Q: A loop arginine on the target sits among residues from the antibody's CDR-L1 and CDR-L3, which touch it and hydrogen-bond to its backbone. The target is a DUF1797 domain-containing protein from Planococcus: MKLESIRTFLSTLLEYRGVRITQTFNSEDGKTLIVQCEPSTGELVIREVSSGMAWEYKTLEEAAQFIDSYLHPETPKVNA

The starting antibody Fv is: VH: EVTLKESGPALVKPTQTLTLTCTFSGFSLSKRVLLVGWIRQPPGKALEWLANILGDNQKYYNPSLKNRLTISKDTSKNQVVLTMTNMDPVDTATYYCARLATRNSHVWGQGTMVTVSS VL: DIQMTQSPSSLSASVGDRVTITCLASEDIYNNLAWYQQKPGKAPKLLIYAGSTLASGVPSRFSGSGSGTDYTLTISSLQPEDFATYYCQQVDVSYSTFGGGTKVEIK

A model of the two together, with the target as the first chain:
């Protein structure tokens, strides 16, 4: 999923605060993130399904960058 | 200001397909991701959610009616359309379209009464 | 399938009374709960969204509280215009459910 698509989904979550919209993202290494907006705070809450790890971000851009990086983990540097 | 208005037949015979149209004024459906829902209320009874559409392609239906409902968006007409197949007298109700409860939108249409009888 | 149990189904009250209406969800709905007022022949009007946030133009005598599965609408001092039916809604884009309604009648 492209970064701009991630931004669009997060913008929608923030606009519809008080409506449960559950978006899943699947990473290249087979992990799944669930993203929701906390209605009382307006924070974007990101949860990894398998581990139960959770992260909270106050800004759309921080959440978007986190999700993008998580879905596309860096390839280890290869010494050729 | 955003307004919604339902339109469709007031009378439908059993087994027929109902088509309801929700027309938006003061807002363009083509310019942002919009959450629109359909809700019905039988006379003297509680509200029942039917379907939601989020943006162009995210469509969701009440599981008890899933095989009978289709929701779609027609941006050229600024409309959201609900189709409900195999109508029965128990489907007699006022049908509402709404932009669902959000911080920025609290708009329901006035409702349209649909009676299903022979 | 989230069920919403709203109680009471009806109540009688006098102007000035404090009125409470409850909704119990069958599972956690994470404060994604709305309250509506509906008068006969009219569409529902949003009072509260996100569990406790007052909608624009709604009088401050209305308040929402609760979390998890238990939610409450309170009218601190009932006014003549508040006689109506009230509904809760758990608001989920993929599956939304209304409570059965509470009719508030004048004594």
């Amino acid at each position: 999923m492209k970064l701009e698509s991630i931004r669009t989904f997060l913008s929608t979550l923030l606009e519809y605060r008080g409506v449960r919209i559950t978006q899943t993202f699947n990473s290249e290494d087979g992990k799944t993130l669930i993203v929701q907006c906390e209605p009382s705070t307006g924070e974007l809450v990101i949860r990894e399904v398998s581990s139960g790890m959770a992260w909270e971000y106050k800004t759309l851009e921080e959440a978007a960058q986190f999700i993008d990086s998580y879905l596309h983990p860096e390839t280890p540097k290869v010494n050729a | 200001e955003v307004t919604l208005k339902e339109s469709g037949p007031a009378l439908v015979k059993p087994t027929q397909t109902l088509t309801l149209t929700c027309t938006f004024s003061g807002f363009s459906l083509s310019k942002r991701v919009l959450l629109v829902g359909w809700i019905r209320q039988p006379p003297g009874k509680a509200l029942e959610w039917l379907a939601n559409i989020l943006g162009d392609n995210q469509k969701y239906y009440n599981p008890s009616l899933k095989n009978r409902l289709t929701i779609s968006k027609d941006t050229s007409k600024n409309q959201v359309v609900l189709t409900m197949t195999n109508m029965d007298p128990v489907d007699t109700a006022t049908y509402y379209c709404a932009r669902l409860a959000t911080r920025n939108s609290h708009v329901w249409g006035q409702g349209t009464m649909v009676t299903v009888s022979s | 399938d989230i069920q919403m149990t709203q109680s009471p189904s009806s109540l009688s009250a006098s102007v000035g009374d404090r009125v409470t209406i409850t909704c119990l969800a069958s599972e956690d709905i994470y404060n994604n709960l709305a309250w509506y007022q509906q008068k006969p022949g009219k569409a529902p009007k949003l009072l509260i969204y996100a569990g406790s946030t007052l909608a624009s133009g709604v009088p401050s005598r209305f308040s929402g509280s609760g979390s998890g599965t238990d939610y409450t609408l309170t009218i601190s001092s009932l006014q003549p215009e508040d006689f109506a039916t009230y509904y809760c809604q758990q608001v989920d884009v993929s599956y939304s459910t209304f409570g059965g309604g509470t009719k508030v009648e004048i004594k």

How do they meet?

A: All structures and effects here come from computation, with none measured in an experiment. Numbering runs sequentially along each chain, and antibody residues are marked heavy or light. That arginine is target Arg20, whose backbone pairs with those of light Val91 and Val93. Heavy Arg32 and Arg99 form salt bridges with target Glu15, while heavy Leu35 rests against target Tyr16 and Val19.

Q: What does the first step, light Y30F/D92N, do?

A: The modelled interface is essentially unchanged. Light Phe30 in CDR-L1 and Asn92 in CDR-L3 lie against target Arg20 as their predecessors do, so this packing seems to survive without the hydroxyl and the charge. The start remains the working design.

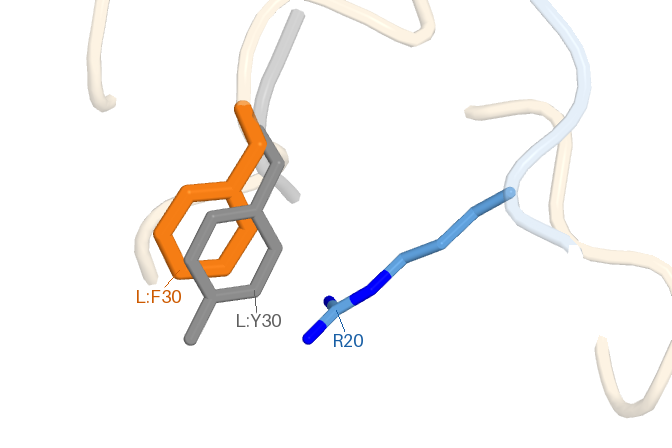
Light Y30F beside target Arg20, with the old side chain gray, the new one orange and the target blue. These views use one predicted model apiece and draw its polar contacts as dashes; the text goes by what most predictions agree on, which may be fewer bonds.

Q: And light D28Y/D92S?

A: The modelled interface deteriorates sharply, and the pair is dropped. Beforehand, light Asp28 grazes target Arg20 and light Asp92 leans on it. Removing both acids near an arginine may be costly, but the variant has no reliable predicted placement from which to read new contacts.

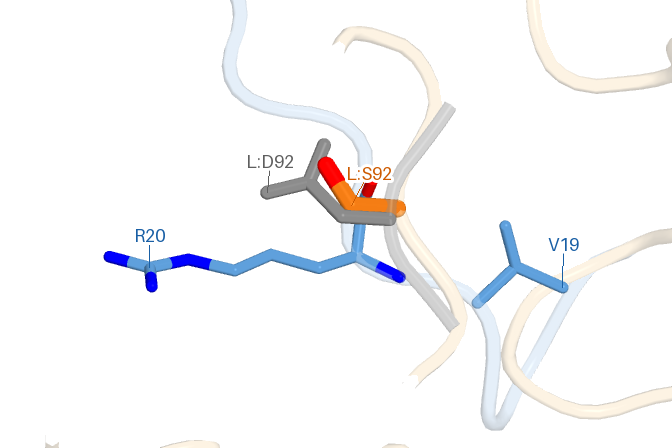
Light D92S, laid onto the earlier design's pose, with target Val19 and Arg20.

Q: What about light N32Y alone?

A: It improves the modelled interface and enters the working design. In CDR-L1, light Asn32 touches target Gly18 and Arg20. The tyrosine spreads across target Val19, Arg20 and Pro39 and hydrogen-bonds to the backbone of target Cys37. A broad ring with a polar tip plausibly suits this spot, covering the loops while reaching a strand.

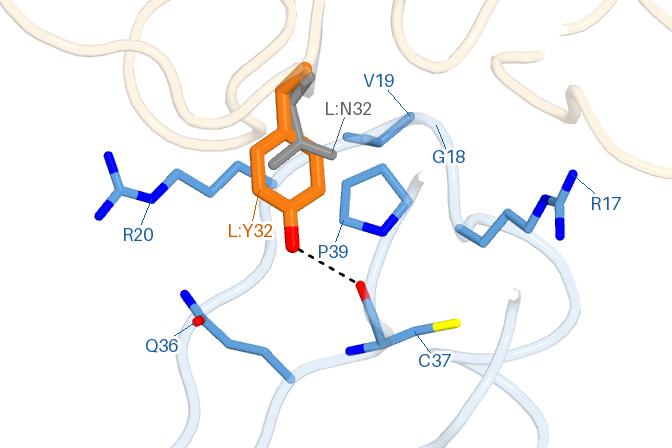
Light N32Y among target Gly18, Val19, Arg20, Cys37 and Pro39.

Q: How does heavy R32Y with light V93D fare?

A: The modelled interface deteriorates, so neither is kept. Heavy position 32, in CDR-H1, gives up its salt bridge to target Glu15 and finds no lasting substitute. Light Asp93 preserves the valine's backbone bond to target Arg20 and its contact with Ile21. Elsewhere, heavy Arg99 and Leu100 gain contacts, but heavy Val33 loses a backbone bond to target Tyr16 and heavy Leu54 leaves target Ile21. The missing salt bridge is a likely contributor, though the edits are not separated.

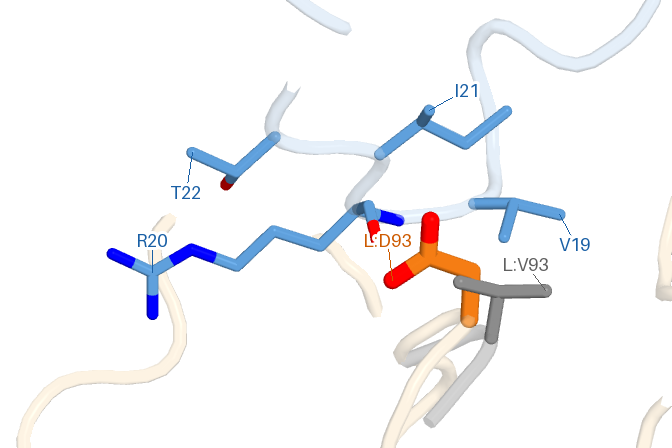
Light V93D with target Val19, Arg20, Ile21 and Thr22.

Q: What follows from light Y30E/T53S?

A: This step improves the modelled interface, and both edits join light Tyr32 in the working design. Light Glu30 forms a salt bridge with target Arg20, where the tyrosine simply rests against it. That arginine also gains a salt bridge to light Asp92 and a hydrogen bond to the backbone of light Ile29. In CDR-L2, light Ser53 keeps the threonine's hydrogen bond to target Arg17. Better charge pairing is a reasonable explanation, but neither edit can take sole credit.

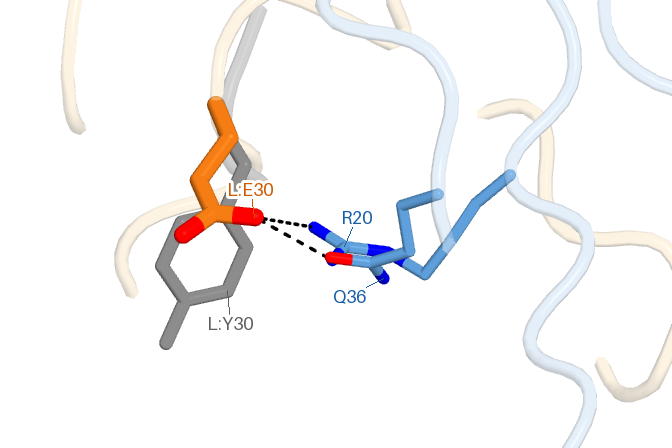
Light Y30E with target Arg20 and Gln36.

Q: What happens with heavy G55E?

A: The modelled interface holds level, and the glycine stays. Neither residue at this CDR-H2 position engages the target consistently. Heavy Leu35 slips off target Val19 at no evident cost.

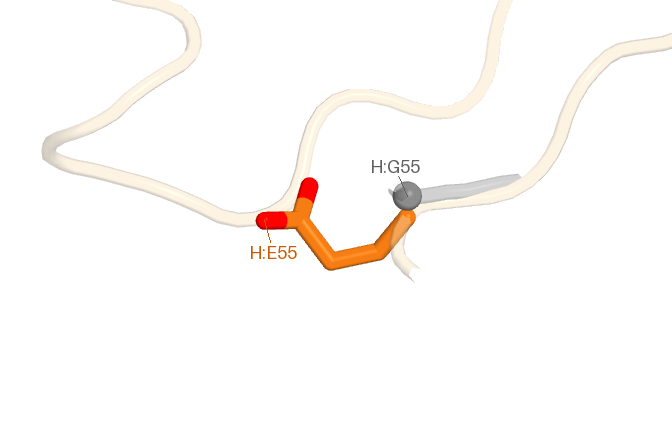
Heavy G55E, with no target residue near enough to draw.

Q: And light N31G?

A: It makes little difference to the modelled interface and is not adopted. Light Asn31 sits against target Pro39, which glycine only brushes, suggesting that this contact contributes little.

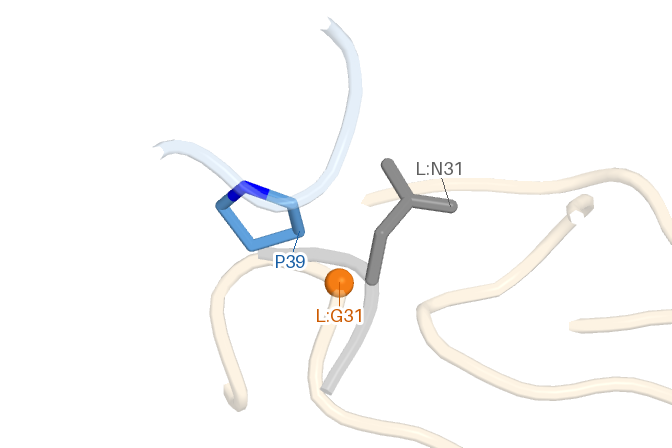
Light N31G beside target Pro39.

Q: How about heavy L34I/R103W?

A: Here the modelled interface deteriorates, and the working design stands. Heavy position 34 hardly reaches target Tyr16 with either side chain, while heavy position 103, in CDR-H3, trades a glancing contact with target Leu14 for one with Glu15. The harm may be indirect: light Asn31 leaves target Pro39 and light Ser53 loses its bond to target Arg17, although heavy Thr102 gains one to the backbone of target Gly18.

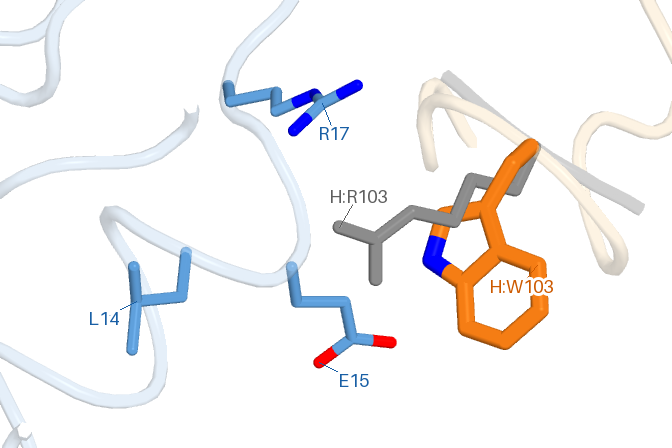
Heavy R103W with target Leu14, Glu15 and Arg17.

Q: What does heavy T102G with light E30D give?

A: The modelled interface comes out much the same, and neither edit is carried forward. Heavy Gly102, in CDR-H3, lacks the threonine's packing against target Tyr16 and just skims Glu15. The shorter light Asp30 loses the salt bridge to target Arg20 and lies near the similarly charged target Glu38. Light Tyr32 also loses touch with target Gly18. These contacts do not explain the even result, which cautions against calling that salt bridge essential.

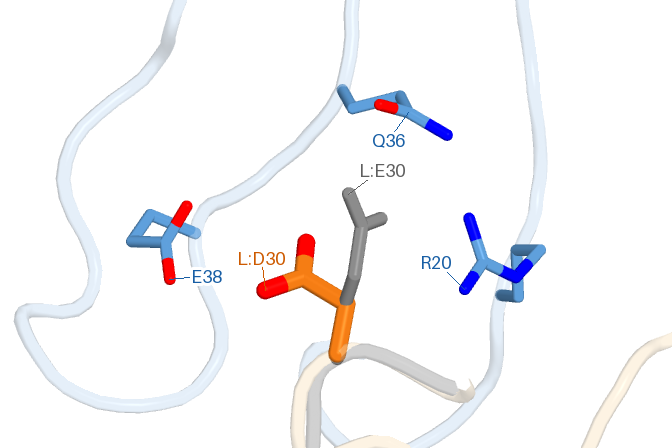
Light E30D with target Arg20, Gln36 and Glu38.

Q: And light E30Q/V91E?

A: With these the modelled interface deteriorates, so both are set aside. Light Gln30 replaces the salt bridge to target Arg20 with a hydrogen bond. Light Glu91 retains the valine's backbone bond to that arginine and its packing against target Val19, but puts a charge beside that nonpolar side chain, which may be unfavorable. Heavy Arg99 also loses its salt bridge, light Ile29 loses its backbone bond, and heavy Leu54 replaces heavy Val33 against target Thr12. Either edit could be responsible.

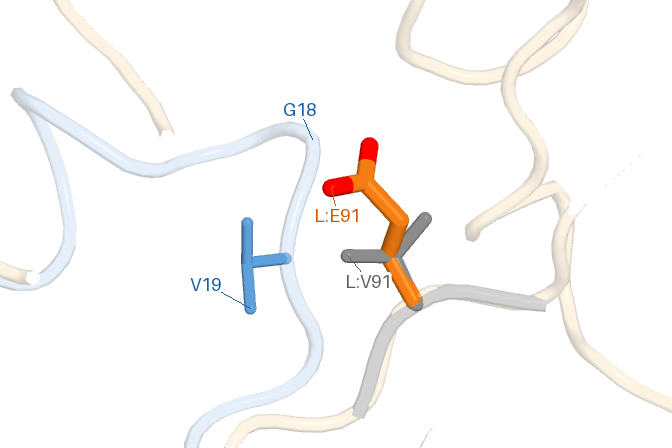
Light V91E with target Gly18 and Val19.

Q: What is the effect of heavy N104D?

A: There is no appreciable change in the modelled interface, and the asparagine remains. This CDR-H3 position makes no persistent contact as amide or acid. Nearby, heavy Thr102 picks up packing against target Arg17 without apparent benefit.

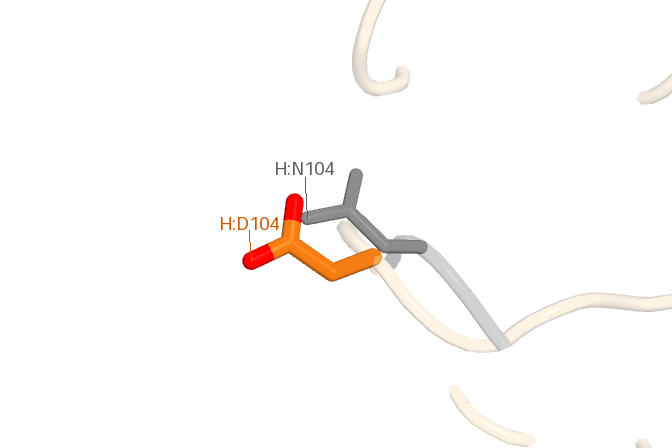
Heavy N104D, with no target residue within drawing range.

Q: What about light N31S/Y32L?

A: The modelled interface deteriorates greatly, and the pair is discarded. Light Leu32 still covers target Gly18, Val19, Arg20 and Pro39, but its side chain cannot hydrogen-bond to the Cys37 backbone. Light position 31 and light Ala50 both lose contact with target Pro39. Since glycine is tolerated at light position 31, losing the tyrosine is the likelier cause, though Y32L is not tested alone.

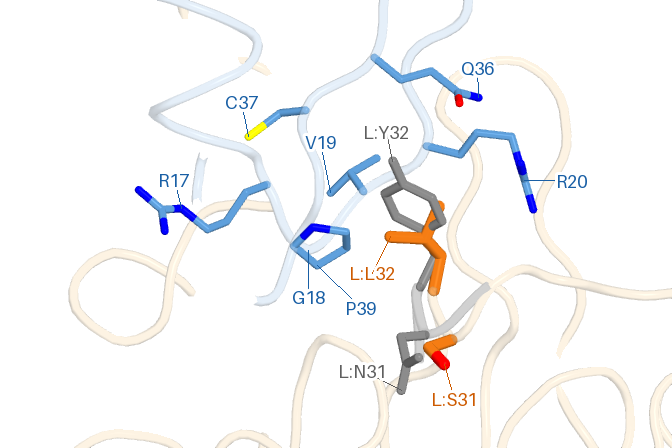
Light N31S/Y32L among target Gly18, Val19, Arg20, Cys37 and Pro39.

Q: How does heavy R32M/L35R turn out?

A: It brings a large deterioration in the modelled interface and is not retained. Heavy Met32 cannot form the salt bridge to target Glu15 and has no stable contact. Heavy Arg35, also in CDR-H1, keeps the leucine's backbone bond and packing with target Tyr16 but leaves Val19. The pair removes a charge that has a partner and adds one at a largely nonpolar patch, and both may hurt.

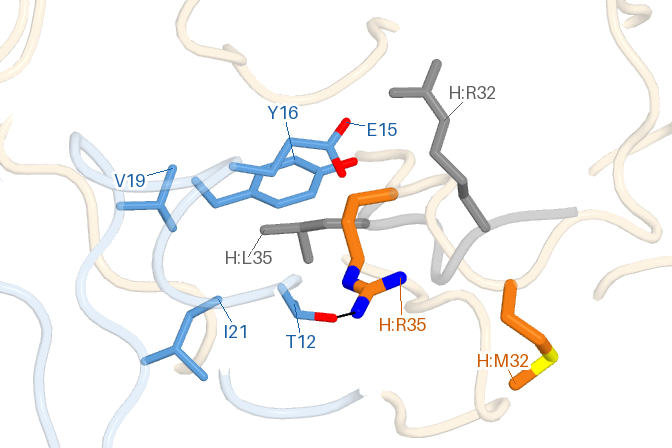
Heavy R32M/L35R with target Thr12, Glu15, Tyr16, Val19 and Ile21.

Q: And heavy T102S?

A: The modelled interface stays about even, so threonine is kept. Serine exchanges packing against target Tyr16 for hydrogen bonds to the backbone of target Arg17 and Gly18, while light Tyr32 comes away from that glycine. The gains and losses may cancel.

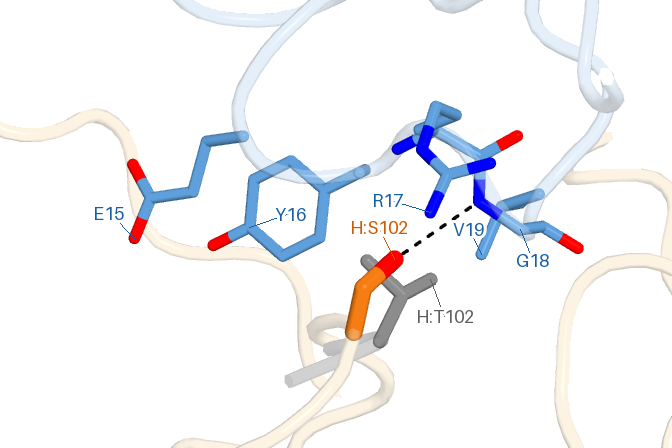
Heavy T102S with target Tyr16, Arg17 and Gly18.

Q: What does heavy V33P do?

A: The modelled interface deteriorates, leaving valine in place. Proline maintains the packing against target Thr12 and the backbone bond to Tyr16, and adds packing against Tyr16. Heavy Thr102 gains a backbone bond with target Glu15, while light Tyr32 loses contact with target Gly18. The contacts offer no clear explanation; proline's rigid ring might constrain CDR-H1 unfavorably.

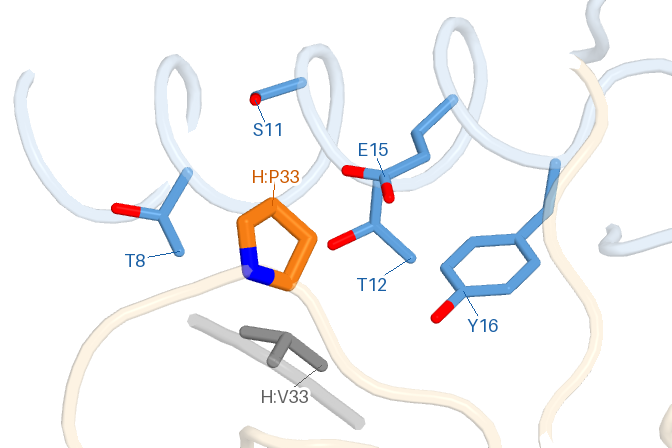
Heavy V33P with target Thr8, Ser11, Thr12, Glu15 and Tyr16.

Q: Which design is best overall?

A: The one carrying light Y30E/N32Y/T53S. Its modelled interface is greatly improved over the start and is predicted with moderate confidence. Its sequence is: VH: EVTLKESGPALVKPTQTLTLTCTFSGFSLSKRVLLVGWIRQPPGKALEWLANILGDNQKYYNPSLKNRLTISKDTSKNQVVLTMTNMDPVDTATYYCARLATRNSHVWGQGTMVTVSS VL: DIQMTQSPSSLSASVGDRVTITCLASEDIENYLAWYQQKPGKAPKLLIYAGSSLASGVPSRFSGSGSGTDYTLTISSLQPEDFATYYCQQVDVSYSTFGGGTKVEIK

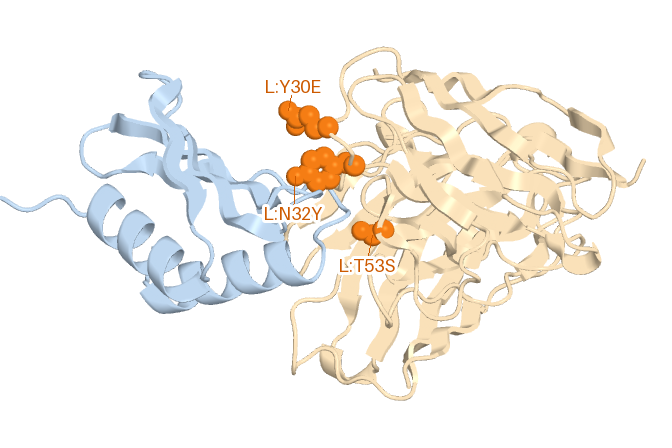
The final complex, with the target pale blue, the antibody pale orange and the side chains of light Y30E/N32Y/T53S as orange spheres.

Q: What does this target want from a binder?

A: The predictions most clearly favor tyrosine at light position 32, covering target Val19, Arg20 and Pro39 and bonding to the Cys37 backbone. Around target Arg20 they favor backbone pairing by light Val91 and Val93 and, less certainly, acids at light positions 30 and 92. The preferred design also has heavy Arg32 and Arg99 facing target Glu15, nonpolar heavy Val33 and Leu35 against target Thr12, Tyr16 and Val19, and a small hydroxyl side chain at light position 53 for target Arg17.

Heavy positions 55, 102 and 104 tolerate the edits tried, and light position 31 accepts glycine. The predictions disfavor proline at heavy position 33. On the evidence of paired edits only, they also argue against replacing heavy Arg32 or light Tyr32, placing charge at heavy position 35 or light positions 91 and 93, and making light D28Y/D92S or heavy L34I/R103W.